# Side-chain replacements in a nanobody designed against PHIKZ186

Target, PHIKZ186: MSIETTKKFIETHNLNEKVSMSDAGVFEIPDGLFEEVVLQPAGVTAEQYAQVHEGAGQLAAAVSYVFAEKAAPYMKENESIAELGYSYNAGGATVSGIIDRSGALVTVVDTKYKSSAMTDVVESVASFFEDVNS

Starting nanobody, numbered sequentially along the chain: EVQLVESGGGLVQPGGSLRLSCAASGRTSDILLMGWFRQAPGQEREFVALISWSGRFTDYSDSAKGRFTISRDNAKNTVYLQMNSLKPEDTGVYFCAAATRAGNYFSYWGQGTQVTVSS

Co-folded model of the target and the binder:
């Protein structure tokens, strides 16, 4: 999957409006986001596992991208902050991410939801941090 | 390049407490995140808790919240898991894991320490 697929997913689900970085440096992910974005659209079928797995991976990549994009200006304004993190629950699994001031993003996705889209995100988000330590 | 060694496991009665330790060595300056996972026989490994290397960010699984506390000793490159109010369903092998700047996931794992909670 390409970074363009991740960006389309963000637009389709309006994720830039649904998730936010608070003034305290908490990345706020609404309860039920996984249910709304992944489970409800997938429905219940004989192929439910395959669709849930792919959608969960897409959401994890999308959340990480938005997280990094919002984390960069926060860290620029808050020079003492060495890293920021987030987590959310995805159908009983935990998805977490951590980013430092250089834009090095490390994600923890329960083995159930690993996705190649996350690799593209990790490689792309460093550009958000080019002037964070200026 | 990073080595992780767990300790502190054992046998305990329901309601009891244990403190697990994970000592990190090697290129510890590359670590961004450390965590604890557990695995019962026949089950997939499951997340328990994580802490950022600075200690600023922590998170817990639903089953751990309110009972377990992850913490870090700045001087010792060691992460702890304080487990209180233990239940038989907490039984399993507990693994320490680390994620570094060179990798995008938990790439380093300890060999595990057994925790058994039995009445």
């Amino acid at each position: 999957m390409s970074i363009e697929t991740t960006k389309k997913f963000i637009e389709t689900h309006n994720l830039n409006e649904k998730v936010s970085m608070s003034d305290a440096g908490v990345f706020e992910i609404p309860d039920g986001l996984f249910e709304e974005v992944v489970l409800q659209p997938a429905g219940v079928t004989a192929e439910q596992y395959a669709q849930v797995h792919e959608g969960a991976g897409q959401l994890a990549a999308a959340v990480s991208y938005v997280f990094a994009e919002k984390a960069a200006p926060y860290m620029k304004e808050n020079e003492s902050i060495a890293e920021l993190g987030y987590s959310y629950n995805a159908g009983g699994a935990t998805v977490s991410g951590i980013i430092d001031r250089s834009g090095a993003l490390v994600t923890v996705v329960d083995t159930k939801y690993k996705s190649s889209a996350m690799t593209d995100v990790v490689e792309s988000v460093a550009s958000f941090f080019e002037d964070v330590n200026s | 390049e990073v080595q992780l060694v767990e300790s502190g496991g054992g046998l305990v009665q329901p309601g009891g407490s244990l403190r697990l330790s994970c000592a990190a060595s090697g290129r510890t300056s590359d670590i961004l995140l450390m965590g604890w996972f557990r695995q019962a026989p026949g089950q997939e490994r499951e997340f328990v808790a994580l802490i950022s290397w600075s200690g600023r960010f922590t998170d817990y699984s639903d089953s751990a919240k309110g009972r377990f506390t992850i913490s870090r000793d700045n001087a010792k490159n060691t992460v702890y898991l304080q487990m209180n109010s233990l239940k038989p369903e907490d039984t399993g092998v507990y693994f320490c894991a680390a994620a570094t700047r060179a990798g995008n996931y938990f790439s380093y794992w300890g060999q595990g320490t057994q925790v058994t909670v039995s009445s």

All structures and binding effects described here are computed predictions, not experimental measurements.

## Design 1: L32->K/D59->T

The predicted effect of L32->K/D59->T on binding is favorable. In CDR1, K32 keeps the leucine's contact with target V106 and adds a salt bridge to target D100, as suits a long aliphatic chain with a charged tip. In CDR2, T59 retains the aspartate's hydrogen bond to target S87 and also packs against it. Either replacement could be responsible, and both are carried forward.

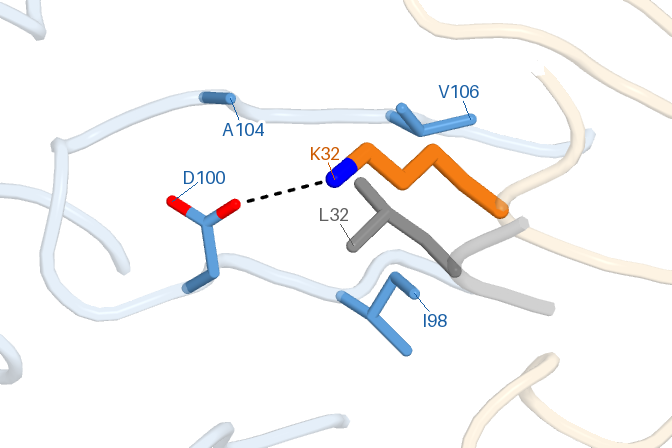
L32->K near target I98, D100, A104 and V106, with the old side chain gray, the new one orange and target residues blue. Only one of the repeated predictions is pictured each time, with dashes for its possible hydrogen bonds; the text follows the consensus of the predictions, so the two can differ.

## Design 2: S54->Y

S54->Y is predicted to be affinity-neutral. In CDR2, the serine hydrogen-bonds to target E83, whereas the tyrosine bonds to it through the backbone and rests against target A82 and E83. The new contacts may merely offset the loss of the serine's bond. S54 stays.

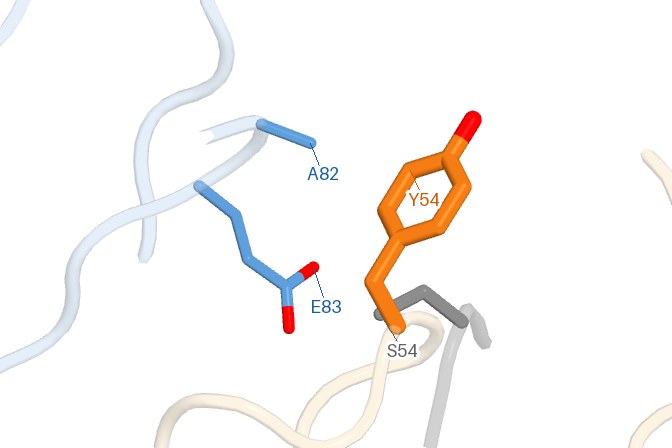
S54->Y beside target A82 and E83.

## Design 3: N104->M/Y105->Q

When N104->M/Y105->Q is introduced into the best design so far, predicted binding is essentially unchanged. In CDR3, N104 has a backbone hydrogen bond to target T107 and contacts target M118 and V122, while M104 lies against target V109, S115 and M118, possibly an even exchange. Binder position 105 only grazes the target with either residue. Neither replacement is kept.

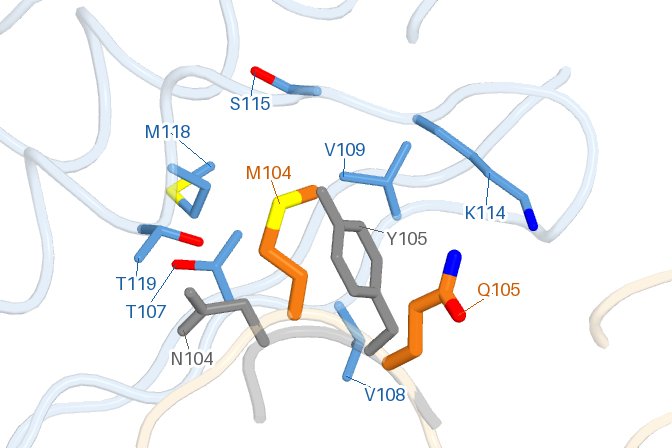
N104->M/Y105->Q near target T107, V109, K114, S115 and M118.

## Design 4: R56->W

Set against the best design so far, the R56->W variant shows superior predicted binding. The CDR2 arginine only skims target residues 80 to 83, whereas the tryptophan packs against target I81, A82 and E83. Its broad, rigid ring probably covers this junction of loop and strand better than a flexible, charged chain. W56 is carried forward, although binder K32 loses its salt bridge in this model.

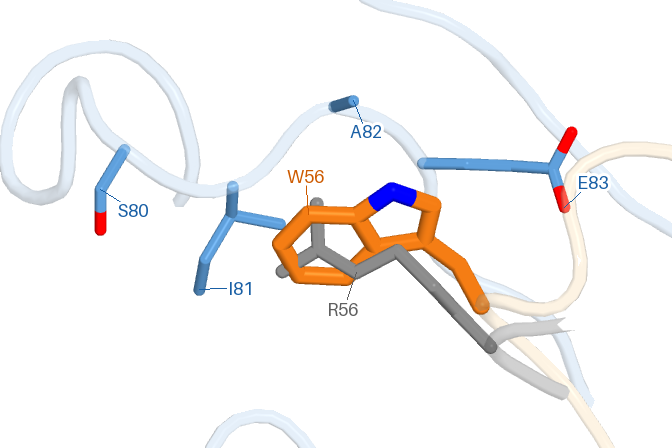
R56->W beside target S80, I81, A82 and E83.

## Design 5: Y105->L

The Y105->L variant is predicted to perform far worse than the best design so far. The tyrosine here lies against target K114, while the leucine scarcely reaches target T107. Binder L33 also loses contact with target V108, and binder N104 its hydrogen bond to the target T107 backbone, so the disturbance may spread beyond one side chain. Y105 stays.

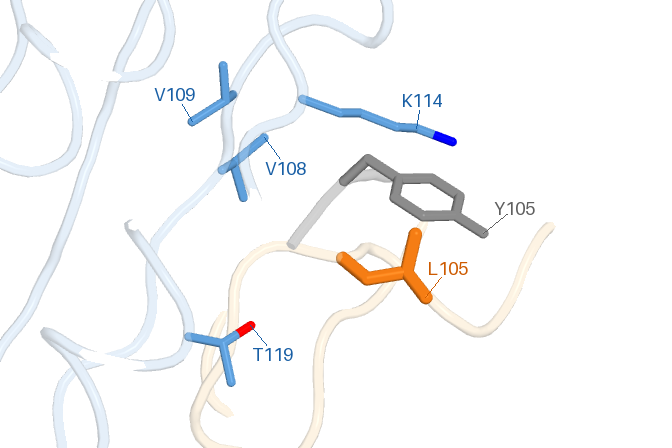
Y105->L near target V108, V109, K114 and T119.

## Design 6: S54->H

As a result of S54->H, predicted affinity increases. Like serine, histidine hydrogen-bonds to target E83, and it adds a backbone bond to that residue and packing against target A82 and E83. Its polar ring may thus combine what serine and tyrosine offer separately. The pose also shifts, with binder K32 regaining its salt bridge to target D100 and touching target A104, so the benefit need not be purely local. H54 is carried forward.

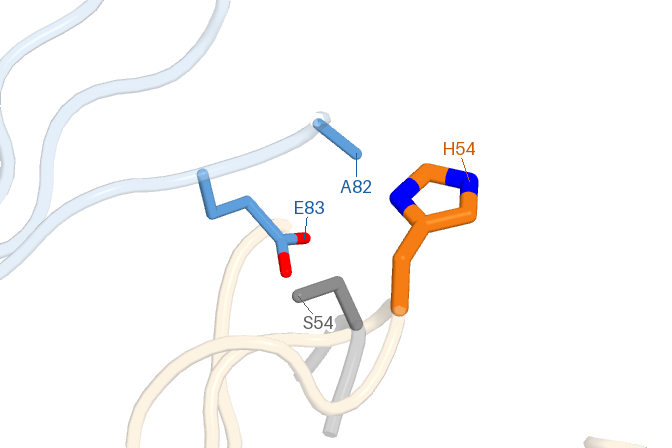
S54->H beside target A82 and E83.

## Design 7: G103->D

The modelled effect of G103->D on binding is detrimental. The CDR3 glycine forms backbone-to-backbone hydrogen bonds with target strand residues L105 and T107. The aspartate loses these and only brushes target V106. The likely reason is that close backbone pairing relies on glycine's small size or conformational freedom. G103 stays.

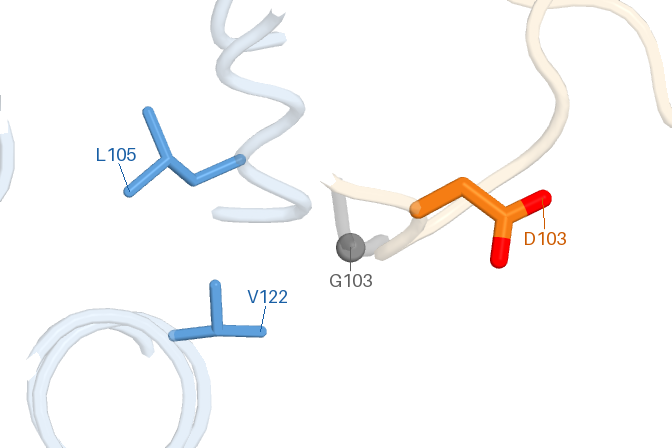
G103->D near target L105 and V122.

## Design 8: K32->L

K32->L is predicted to be affinity-reducing. Leucine preserves the packing against target A104 and V106 but cannot form the salt bridge with target D100. This reversion isolates one replacement from design 1 and suggests that the lysine's charge contributes in the present pose. K32 stays.

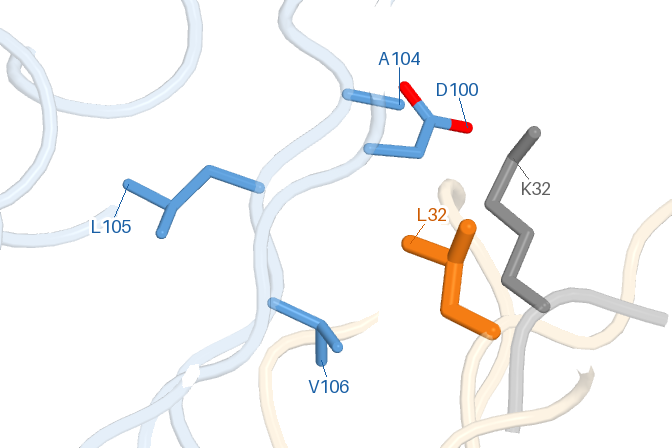
K32->L near target D100, A104, L105 and V106.

## Design 9: A102->E

When A102->E is introduced into the best design so far, predicted binding is weakened. The CDR3 alanine sits against target A104, whereas the glutamate finds no stable partner, and binder K32 also loses contact with target A104. A long, charged side chain appears ill suited to this close, nonpolar contact. A102 stays.

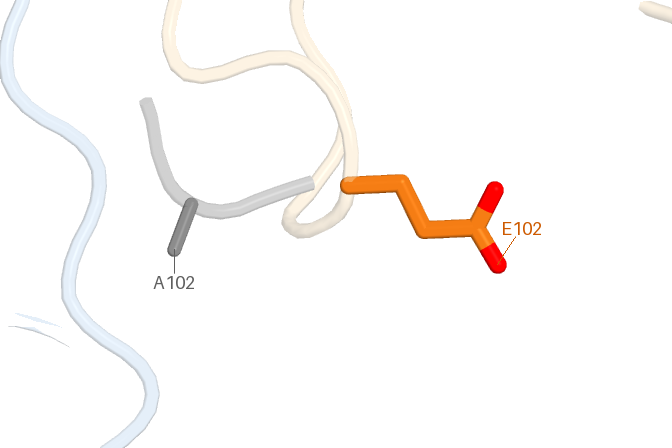
A102->E, with the old binder laid onto the new pose and no target residue close enough to be drawn.

## Design 10: L33->R

Compared with the best design so far, the L33->R variant shows greatly inferior predicted binding. The CDR1 leucine rests on target I98 and V106, a hydrophobic patch on the strands. The variant yields no reliable pose, so its contacts cannot be assigned. Burying a large, charged group on this patch would plausibly be costly. L33 stays.

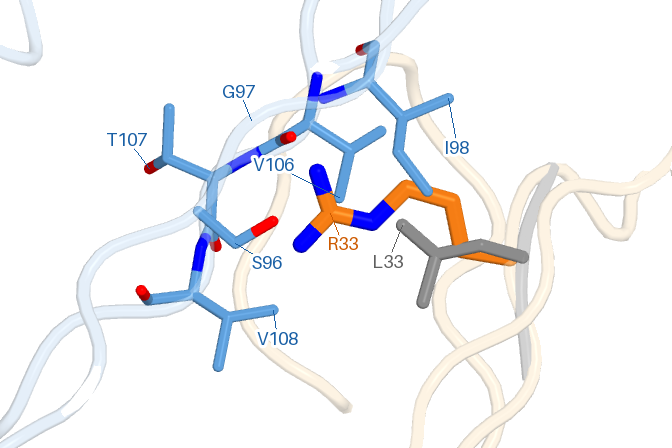
L33->R laid onto the earlier design's pose, near target S96, I98, V106 and V108.

## Design 11: A102->I

The A102->I variant is predicted to perform much worse than the best design so far. Like glutamate, isoleucine gives up the alanine's contact with target A104 and makes no lasting one of its own, and binder K32 again parts from target A104. Since a charged and a hydrophobic residue both fare poorly, size is the likelier constraint. A102 is retained.

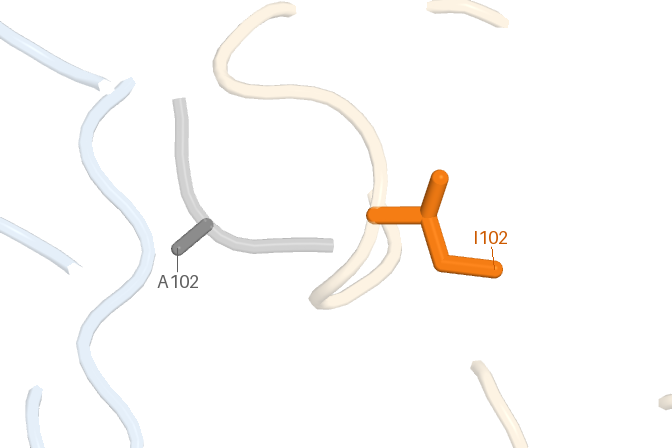
A102->I, with the old binder laid onto the new pose and no target residue near enough to be drawn.

## Design 12: H54->Y/G103->D

As a result of H54->Y/G103->D, predicted affinity decreases sharply. Y54 keeps the backbone bond and packing with target E83 but lacks the histidine's side-chain bond and its contact with target A82. D103 again forfeits the backbone pairing with target L105 and T107. The loss exceeds that of G103->D alone, suggesting that tyrosine adds its own cost. Neither is kept.

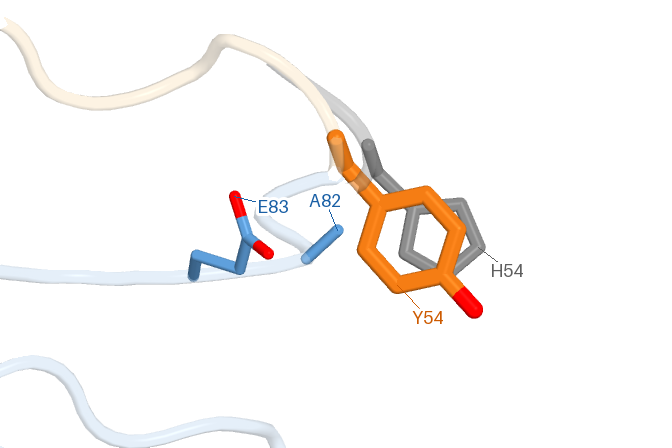
H54->Y beside target A82 and E83.

## Design 13: Y105->F

The computed effect of Y105->F on binding is strongly detrimental. In the present pose the tyrosine only grazes target T107, while the phenylalanine packs against target K114. Elsewhere, binder L33 gains contact with target V108 and binder K32 loses target A104. These contacts do not explain so large a penalty for removing a hydroxyl. Y105 stays.

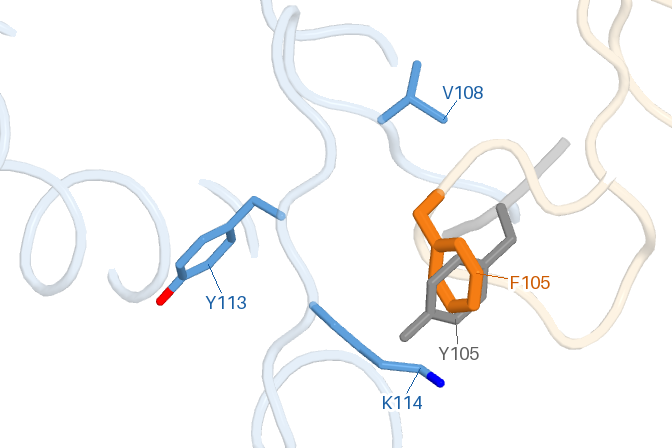
Y105->F near target V108, Y113 and K114.

## Design 14: K32->L/N104->T

K32->L/N104->T is predicted to be affinity-reducing. L32 touches target D100 without the lysine's salt bridge, although binder R101 now forms one there. T104 contacts target M118, where the asparagine only skirts the surface. The decline resembles that of K32->L alone, so the threonine offers no evident rescue. Neither is kept.

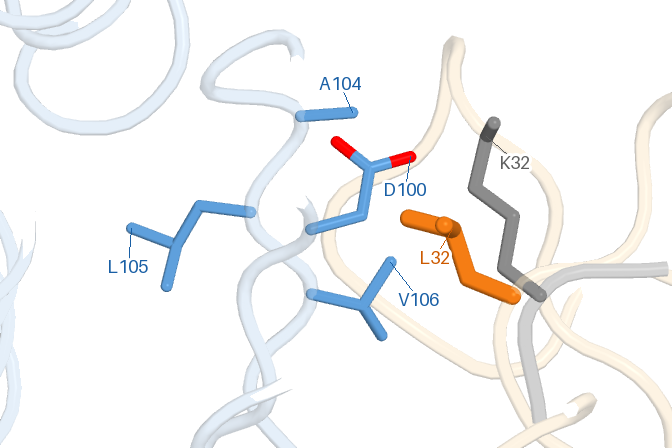
K32->L beside target D100, A104, L105 and V106.

## Design 15: W56->Y

When W56->Y is introduced into the best design so far, predicted binding is greatly weakened. The tryptophan now spans target S80, I81, A82 and E83. Tyrosine keeps only the packing and backbone hydrogen bond with target E83, which suggests that a single aromatic ring is too small to cover the loop. W56 stays.

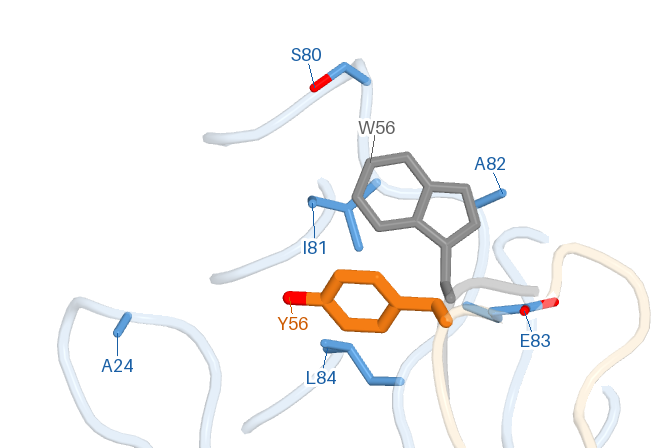
W56->Y near target S80, I81, A82 and E83.

## Design 16: T59->D/N104->Y

Set against the best design so far, the T59->D/N104->Y variant shows markedly inferior predicted binding. D59 keeps the hydrogen bond to target S87 but loses the threonine's packing there. Y104 reaches target M118 in place of the asparagine's glancing contacts, and binder K32 loses target A104. The penalty cannot be assigned to either replacement alone, and both are discarded.

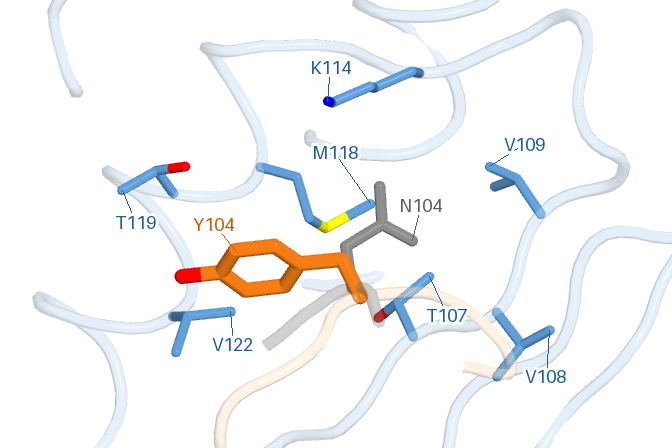
N104->Y near target T107, V109, K114, M118 and V122.

## Design 17: I51->L/Y105->T

The I51->L/Y105->T variant is predicted to perform far worse than the best design so far. In CDR2, L51 loses the isoleucine's faint contact with target I98, while T105, like the tyrosine, hardly meets target T107. Binder H54 loses a hydrogen bond to target E83 and binder K32 its contact with target A104, so either replacement may act indirectly through loop positioning. Neither is kept.

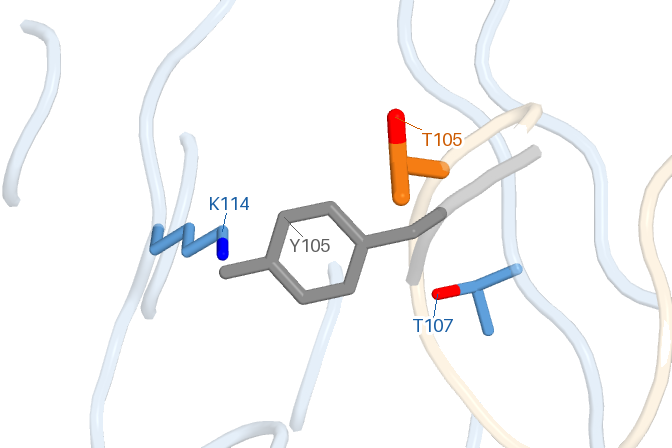
Y105->T near target T107 and K114.

## Design 18: W56->I

As a result of W56->I, predicted affinity decreases steeply. Isoleucine touches only target E83, giving up the tryptophan's backbone bond and its coverage of target S80, I81 and A82. Binder S52 also loses its packing against target E83, and binder G55 its backbone bond there. As with tyrosine, a smaller side chain seems unable to substitute for the indole. W56 stays.

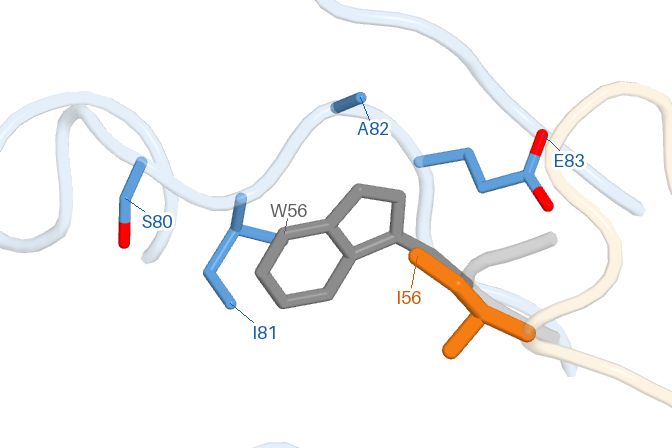
W56->I beside target S80, I81, A82 and E83.

## The best design and what the predictions favor

Design 6 is the best overall. It carries L32->K/S54->H/R56->W/D59->T, has a confidently modelled interface and is predicted to bind far better than the starting nanobody.

Its sequence: EVQLVESGGGLVQPGGSLRLSCAASGRTSDIKLMGWFRQAPGQEREFVALISWHGWFTTYSDSAKGRFTISRDNAKNTVYLQMNSLKPEDTGVYFCAAATRAGNYFSYWGQGTQVTVSS

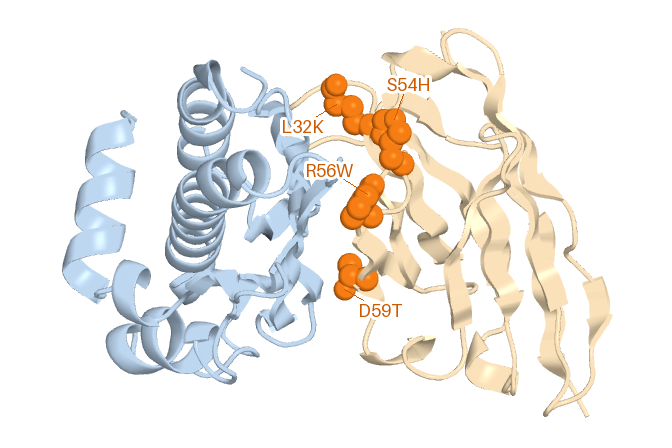
The whole final complex, with the target pale blue, the binder pale orange and side chains that differ from the start as orange spheres.

Around target residues 80 to 83, the predictions favor a broad tryptophan at binder position 56 and a histidine at 54 that both packs and hydrogen-bonds, within a CDR2 loop whose backbone engages target E83. On the target strands, they favor hydrophobic binder L33 over target I98 and V106, and positively charged binder K32 beside target D100. Binder T59 meets target S87, though its separate contribution is untested, as are those of the nonpolar contacts from binder F47, L50, F57 and F106.

In CDR3, the predictions favor a small alanine at 102 and a glycine at 103 that pairs with the target backbone. Tyrosine is preferred at 105 for reasons the contacts leave unclear, although glutamine is tolerated alongside M104 in an earlier design. The predictions argue against arginine at binder position 33, larger side chains at 102 or 103, smaller ones at 56, leucine or phenylalanine at 105, and removal of the charge at 32.